# Side-chain substitutions in a minibinder against a Deinococcus KTSC domain protein

A loop isoleucine, flanked in sequence by tyrosines, is the landmark of this site on a KTSC domain-containing protein from Deinococcus. The binder is a helical miniprotein of 86 residues. However plausible they look, all structures and binding effects here are computed, not measured.

Target: MQRTPVTSSVIKSAGYDPRTRVLEIELHNASVYRYYDLDSEAYQQFLDAPSKGTHLNQMIKPNYIYNEVTSDIEDEENHSLM

Starting binder: MSKKQKKALKELEKLKKQAFLLIKEAKEILKARKAGGNDDDVKDFRKFMKKQLKNIIKRMFKIRKKNGLPVDDELLEIIREVRKLN

In silico complex, binder last:
């Protein structure tokens, strides 16, 4: 999936595929996460957020199933709870 | 296709069937309990079923990662159905 750089202290880049409804987030620590079943409006709200890191933590992580797709550490339940 | 990949695809098929069966049963039970009017019972059951289904999804992610198998449309459908459970 192609990702575009974003301005954020936490997030390095973000990509979205409207066919699969997958949001892919690269963090500055090189971890990459996929969030599943987001519609285009949810993605637009993320793009428009004043703080994308805050929006990810408060509006996306609590509401969507997600997994880490690249990891330098073992998968932990708290990283994959949603 | 390797012997290892054949085993992984067979396990993924088993997990997919378990997930769709659980989704079907959860929908039927949630519909019946909503008709019964016990909102706390509905919330507790929904939470329990979503947890069980998320564990199956987590296992499917792990098998696919270990075997270089991309997420497919059926897993995306399962994820969508789990999020829709009300």
């Amino acid at each position: 999936m192609q990702r575009t750089p974003v301005t954020s202290s936490v997030i390095k880049s973000a990509g979205y595929d409207p066919r699969t409804r997958v949001l892919e987030i690269e963090l500055h620590n090189a971890s990459v996460y996929r969030y599943y079943d987001l519609d285009s409006e949810a993605y637009q709200q993320f793009l428009d957020a004043p703080s994308k890191g805050t929006h990810l933590n408060q509006m996306i992580k609590p509401n969507y199933i997600y997994n880490e797709v690249t990891s330098d550490i073992e998968d932990e339940e708290n990283h994959s709870l949603m | 296709m390797s012997k290892k990949q054949k085993k992984a695809l067979k396990e993924l098929e088993k997990l997919k069937k378990q997930a769709f069966l659980l989704i079907k049963e959860a929908k039927e039970i949630l519909k019946a309990r909503k008709a019964g009017g016990n909102d706390d019972d509905v919330k507790d059951f929904r939470k329990f079923m979503k947890k069980q289904l998320k564990n199956i999804i987590k296992r499917m992610f792990k098998i696919r990662k270990k075997n270089g198998l991309p997420v497919d449309d059926e897993l995306l459908e399962i994820i969508r159905e789990v999020r829709k459970l009300n």

Substitutions always refer to the binder. Each mutant is built on and compared with the incumbent, the best design so far.

## Lys54Glu, Leu76Ala, Arg83Asn

This mutant's engagement with the target likely fades sharply, and no reliable pose emerges. In the starting binder, Lys54 on helix 2 rests against target Ile65, while Leu76 on helix 3 covers target Thr20 and Tyr36. Arg83, also on helix 3, salt-bridges to target Asp37, hydrogen-bonds to the backbone of Asp37 and Asn63, and leans on Tyr64. Alanine offers less nonpolar surface and asparagine lacks arginine's reach and charge, but the blame cannot be divided.

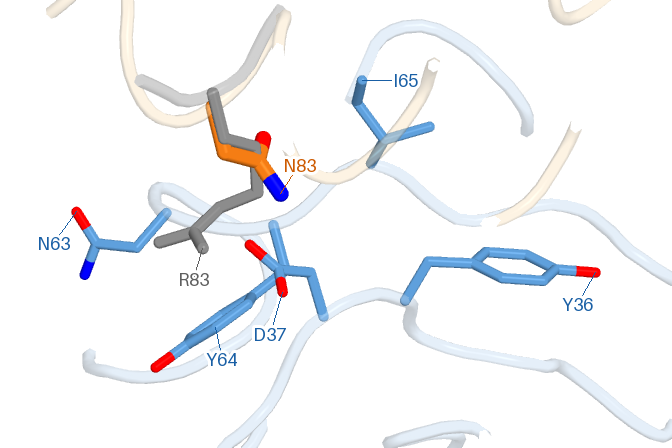
Arg83Asn overlaid on the earlier pose, with the old side chain gray, the new one orange, and target residues including Asp37, Asn63 and Tyr64 blue. Throughout, dashed lines are the polar contacts of just the one model drawn; the text goes by what most predictions agree on, which may be fewer bonds.

## Lys58Asn, Lys65Asn, Leu75Gln

Our model suggests that these substitutions enhance recognition, so all three enter the incumbent. Binder Lys65, on helix 2, only grazes the target, whereas asparagine there hydrogen-bonds to the backbone of target Glu68. That bond may explain the gain, though it is not tested alone. Binder positions 58 and 75 make no lasting contact before or after.

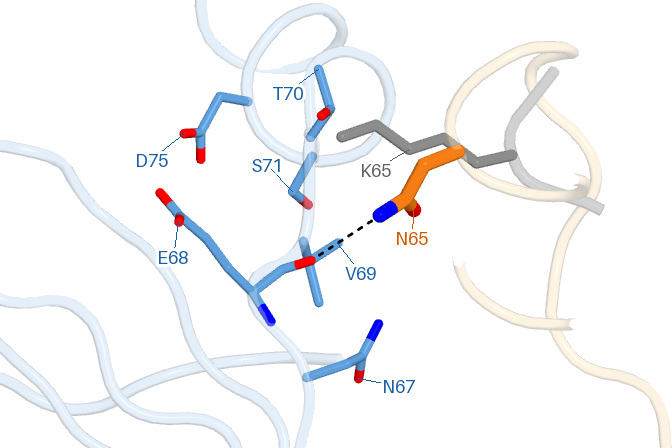
Lys65Asn near target Glu68, Val69 and Ser71.

## Leu76Lys, Ile79Val

The prediction for this pair is much looser binding, with no dependable pose. Lysine brings a charge to where binder Leu76 meets target Thr20 and Tyr36. Valine shortens binder Ile79, which reaches from helix 3 to target Tyr36 and Ile65. Either could spoil the hydrophobic fit.

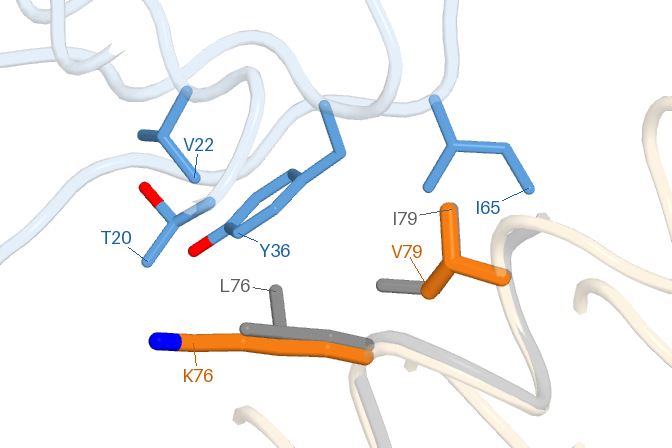
Leu76Lys and Ile79Val overlaid on the earlier pose, with target Thr20, Tyr36 and Ile65.

## Phe61Tyr, Leu76Phe, Arg80Lys

There is reason to expect far weaker binding here, and the complex cannot be placed with confidence. Binder Phe61, on helix 2, lies against target Tyr36, Ile65 and Asn67, and binder Arg80 touches target Asp37. The swaps look conservative, but an added hydroxyl at 61 and a ring at 76 may together be hard to accommodate.

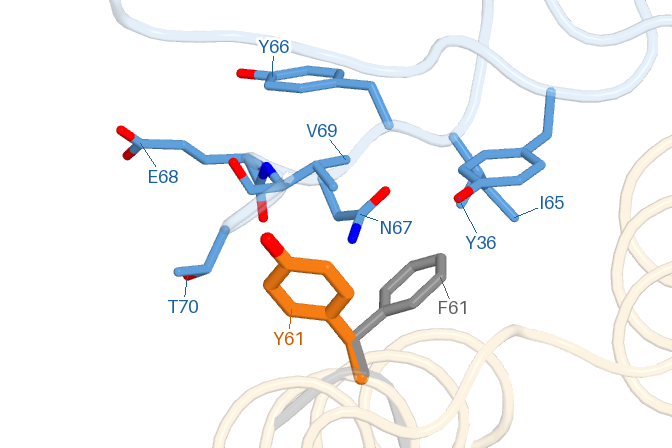
Phe61Tyr overlaid on the earlier pose, with target Tyr36, Ile65 and Asn67.

## Phe61Glu, Asn65Ile

The computed call is much worse, without a credible pose. Glutamate replaces the binder's ring with a charge that is probably costly to bury against target Tyr36 and Ile65. Isoleucine's side chain also cannot hydrogen-bond to target Glu68.

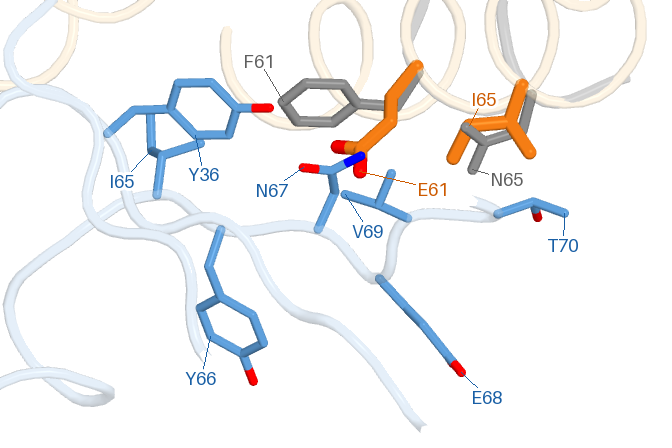
Phe61Glu and Asn65Ile overlaid on the earlier pose, with target Tyr36, Ile65 and Glu68.

## Ile57Asn, Leu76Val

Basically, this pair pushes predicted binding far downward and leaves the pose uncertain. Binder Ile57, on helix 2, nestles against target Ile65, a poor partner for a polar amide. Valine at 76 has less reach toward target Thr20 and Tyr36. Both helices may lose their grip.

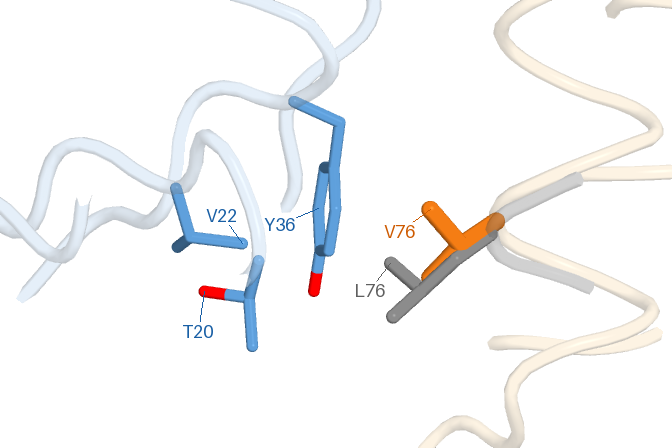
Leu76Val with target Thr20, Val22 and Tyr36.

## Phe61Tyr, Arg83Met

Engagement likely drops steeply in this mutant, which yields no trustworthy pose. Methionine is long but cannot reproduce binder Arg83's salt bridge and hydrogen bonds around target Asp37. Tyrosine at 61 may contribute to the loss too.

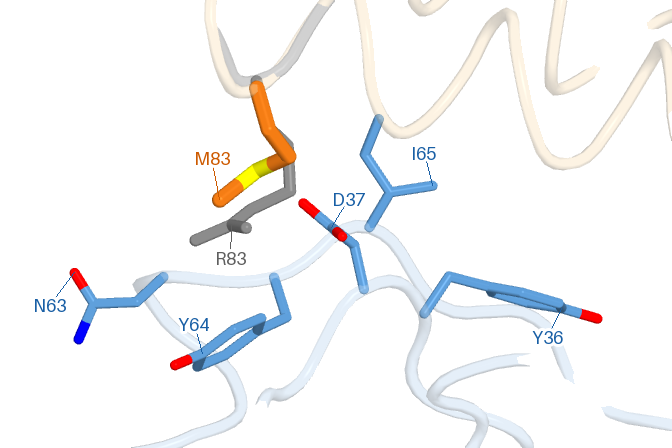
Arg83Met overlaid on the earlier pose, with target Asp37, Asn63 and Tyr64.

## Lys54Leu, Pro70Glu

The model suggests improved recognition, and both substitutions are carried forward. Neither old residue holds a lasting contact in the incumbent. Binder Leu54 now settles against target Ile65, and Glu70, in the binder's loop, salt-bridges to target Arg34. Both pairings make chemical sense, so either or both could be responsible.

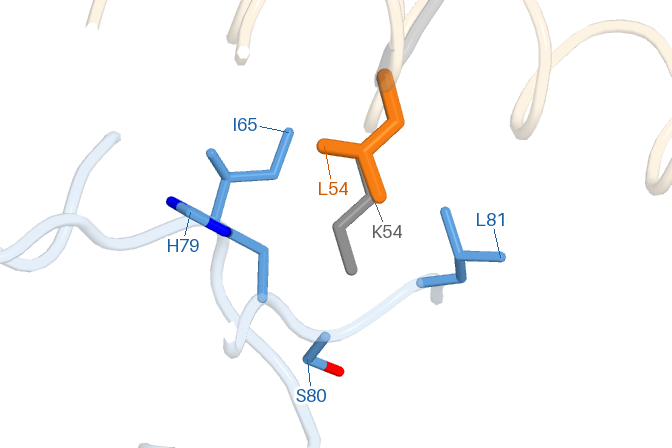
Lys54Leu near target Ile65, with the old binder overlaid on the new pose.

## Glu70Pro, Arg83Lys

This mutant is predicted to bind more loosely, in a shifted pose. Restoring proline removes the bridge to target Arg34. Binder Lys83 still touches target Asp37 and bonds to its backbone, but loses the salt bridge and the contacts with target Asn63 and Tyr64. Arginine's broad guanidinium group seems to offer more than charge alone.

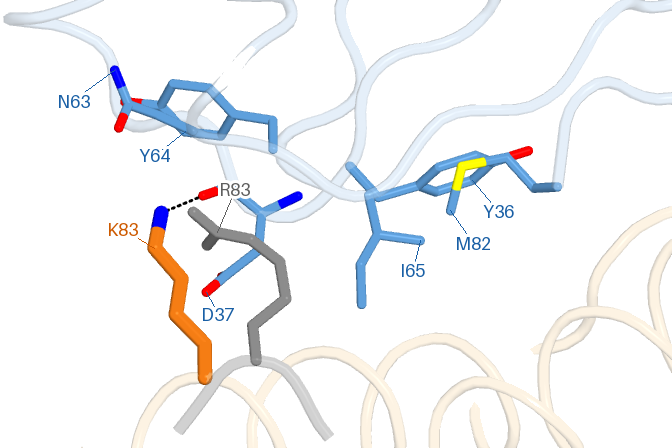
Arg83Lys with target Asp37, Asn63 and Tyr64.

## Phe61Tyr, Asn65Ser, Val82Phe

Expect much weaker binding from this trio, which docks differently. Binder Tyr61 lies against target Thr20, Val22 and Arg34, away from phenylalanine's partners. Binder Ser65 loses the bond to target Glu68 and merely brushes Arg19. Phenylalanine at 82, on helix 3, meets target Ile65 more fully than valine does, apparently without compensating.

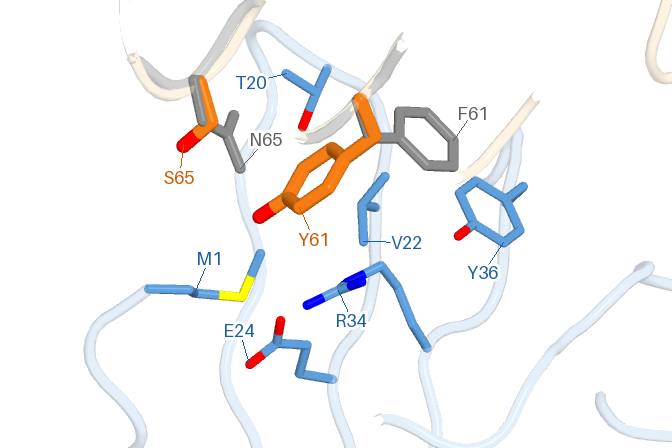
Phe61Tyr and Asn65Ser with target Thr20, Val22 and Arg34, the old binder overlaid on the new pose.

## Asn58Tyr, Arg83Glu

The predicted verdict is far worse, with no convincing pose. Binder Asn58 has no regular target partner, so suspicion falls on the charge reversal at 83, which would probably repel target Asp37.

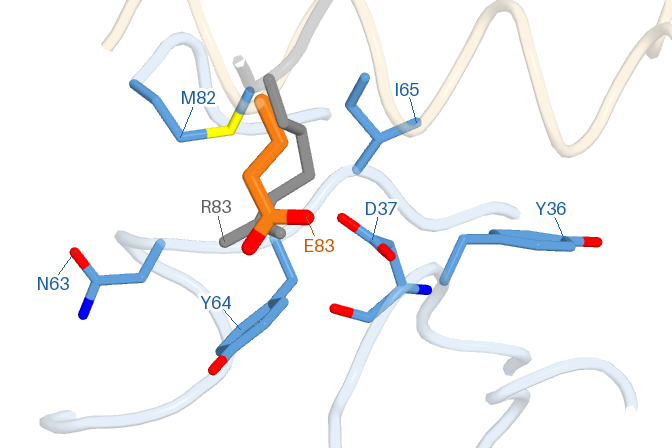
Arg83Glu overlaid on the earlier pose, with target Asp37, Asn63 and Tyr64.

## Leu54Arg, Phe61His

In short, modelled binding plunges, and the pose is unresolved. Binder Leu54 and Phe61 both touch target Ile65. A charged arginine and a smaller, more polar ring presumably suit that hydrocarbon side chain poorly.

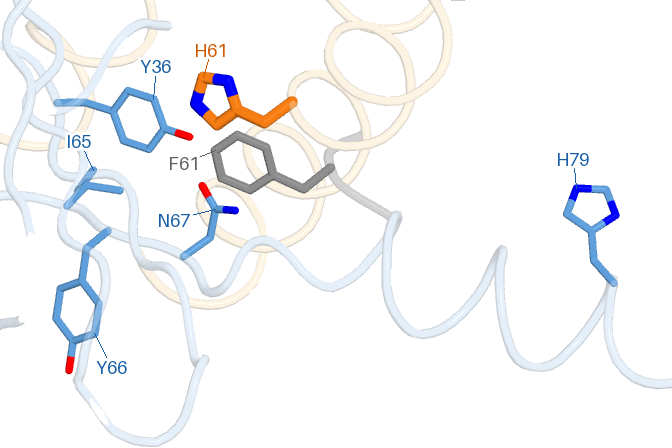
Phe61His with target Tyr36, Ile65 and Asn67.

## Glu70Gln, Leu76Tyr

This mutant's hold on the target likely weakens. Neutral Gln70 only skims target Arg34, giving up the salt bridge. Binder Tyr76 keeps leucine's partners, target Thr20 and Tyr36, and adds Val22. A ring can therefore fit here, and the lost charge is a plausible, unproven culprit.

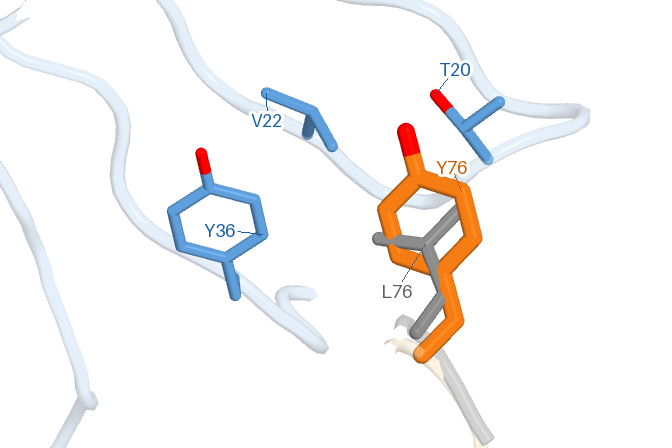
Leu76Tyr with target Thr20, Val22 and Tyr36.

## Phe61Tyr, Lys62Arg, Leu76Ile

Our model points to poorer recognition and a different pose. Binder Tyr61 again moves to target Thr20, Val22 and Arg34. Binder Ile76 leaves leucine's partners and only flanks target Arg21 and Asp37, while position 62 stays out of contact. Tyrosine at 61 may favor another docking arrangement, although it is never tested alone.

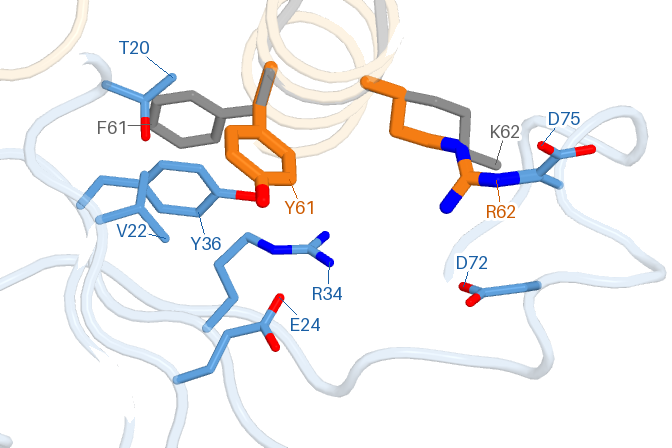
Phe61Tyr and Lys62Arg with target Thr20, Val22 and Arg34, the old binder overlaid on the new pose.

## Glu13Lys, Lys84His

This mutant is predicted to bind more tightly and becomes the incumbent. Histidine at 84, on helix 3, hydrogen-bonds to target Asp37, where lysine has no lasting contact. Binder Val82 also closes onto target Ile65. Position 13, on helix 1, stays off the interface, though an indirect contribution is possible.

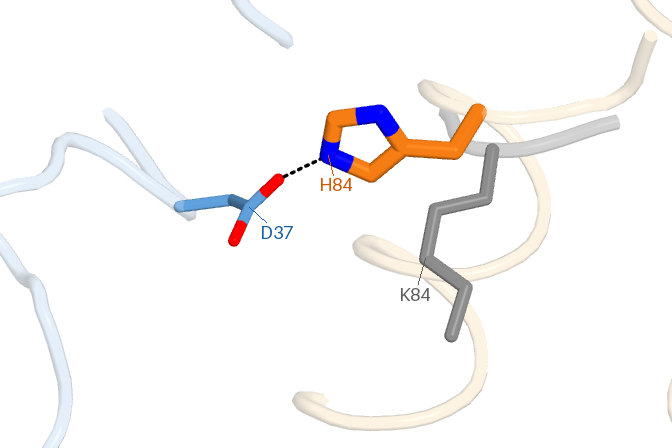
Lys84His with target Asp37.

## Leu21Lys, Lys50Val, Asp73Ala

There are grounds to expect weaker binding. Binder positions 21 and 50 have no stable target contact either way, but alanine at 73, on helix 3, removes a salt bridge to target Arg19. Binder His84 also loses its hydrogen bond and Arg83 its contact with target Ile65. A new bridge from binder Arg80 to target Asp37 does not appear to cover these losses.

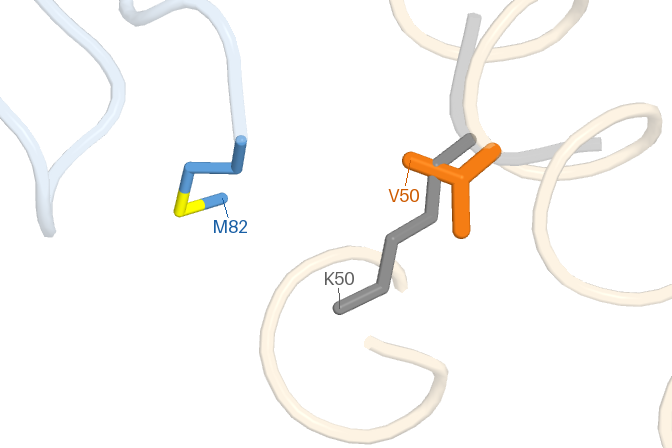
Lys50Val with target Met82.

## Arg83Ile, His84Asp

Put simply, this pair drives predicted binding far downward. Binder Ile83 still touches target Asp37 and Ile65 but has none of arginine's polar bonds. Binder Asp84 replaces a hydrogen bond to target Asp37 with a nearby like charge, probably a repulsive one. Binder Val82 also slips off target Ile65.

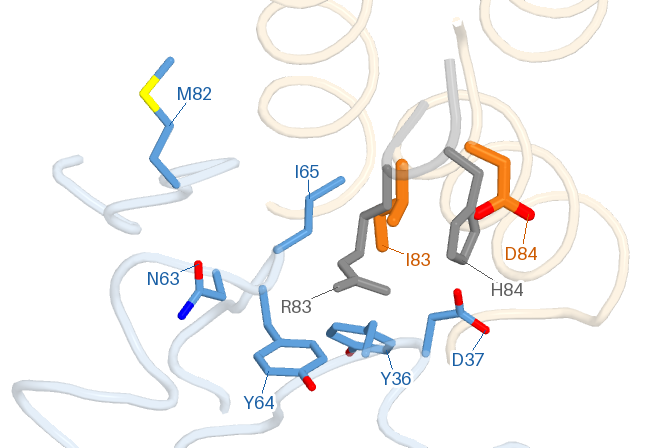
Arg83Ile and His84Asp with target Asp37, Asn63 and Ile65.

## The final design

The best design carries Glu13Lys, Lys54Leu, Lys58Asn, Lys65Asn, Pro70Glu, Leu75Gln and Lys84His. It is predicted to bind far better than the starting binder, with a confidently modelled interface.

Final binder: MSKKQKKALKELKKLKKQAFLLIKEAKEILKARKAGGNDDDVKDFRKFMKKQLLNIINRMFKIRNKNGLEVDDEQLEIIREVRHLN

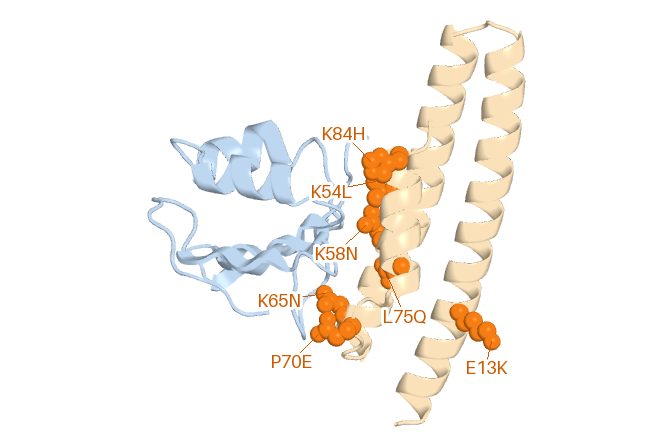
The final complex, with the target pale blue, the binder pale orange, and side chains that differ from the start as orange spheres.

## What this target wants

The predictions favor nonpolar cover for target Ile65 and Tyr36. Binder Leu54, Ile57 and Val82 meet the isoleucine, Val71 and Leu76 meet the tyrosine, and Phe61 and Ile79 span both.

Around that patch, they favor complementary polar groups: binder Glu70 for target Arg34, binder Asp73 for target Arg19, and binder Arg83 and His84 for target Asp37, with binder Arg80 alongside. Binder Asn65 arrives with a gain, but its backbone bond is not among the final contacts.

Every mutant replacing binder Phe61, Leu76 or Arg83 is predicted to fare worse, even with similar side chains. Because substitutions always come in groups, these are patterns rather than isolated effects. They argue against shrinking the hydrophobic side chains or making them polar, neutralizing the salt bridges, or placing an acid beside target Asp37.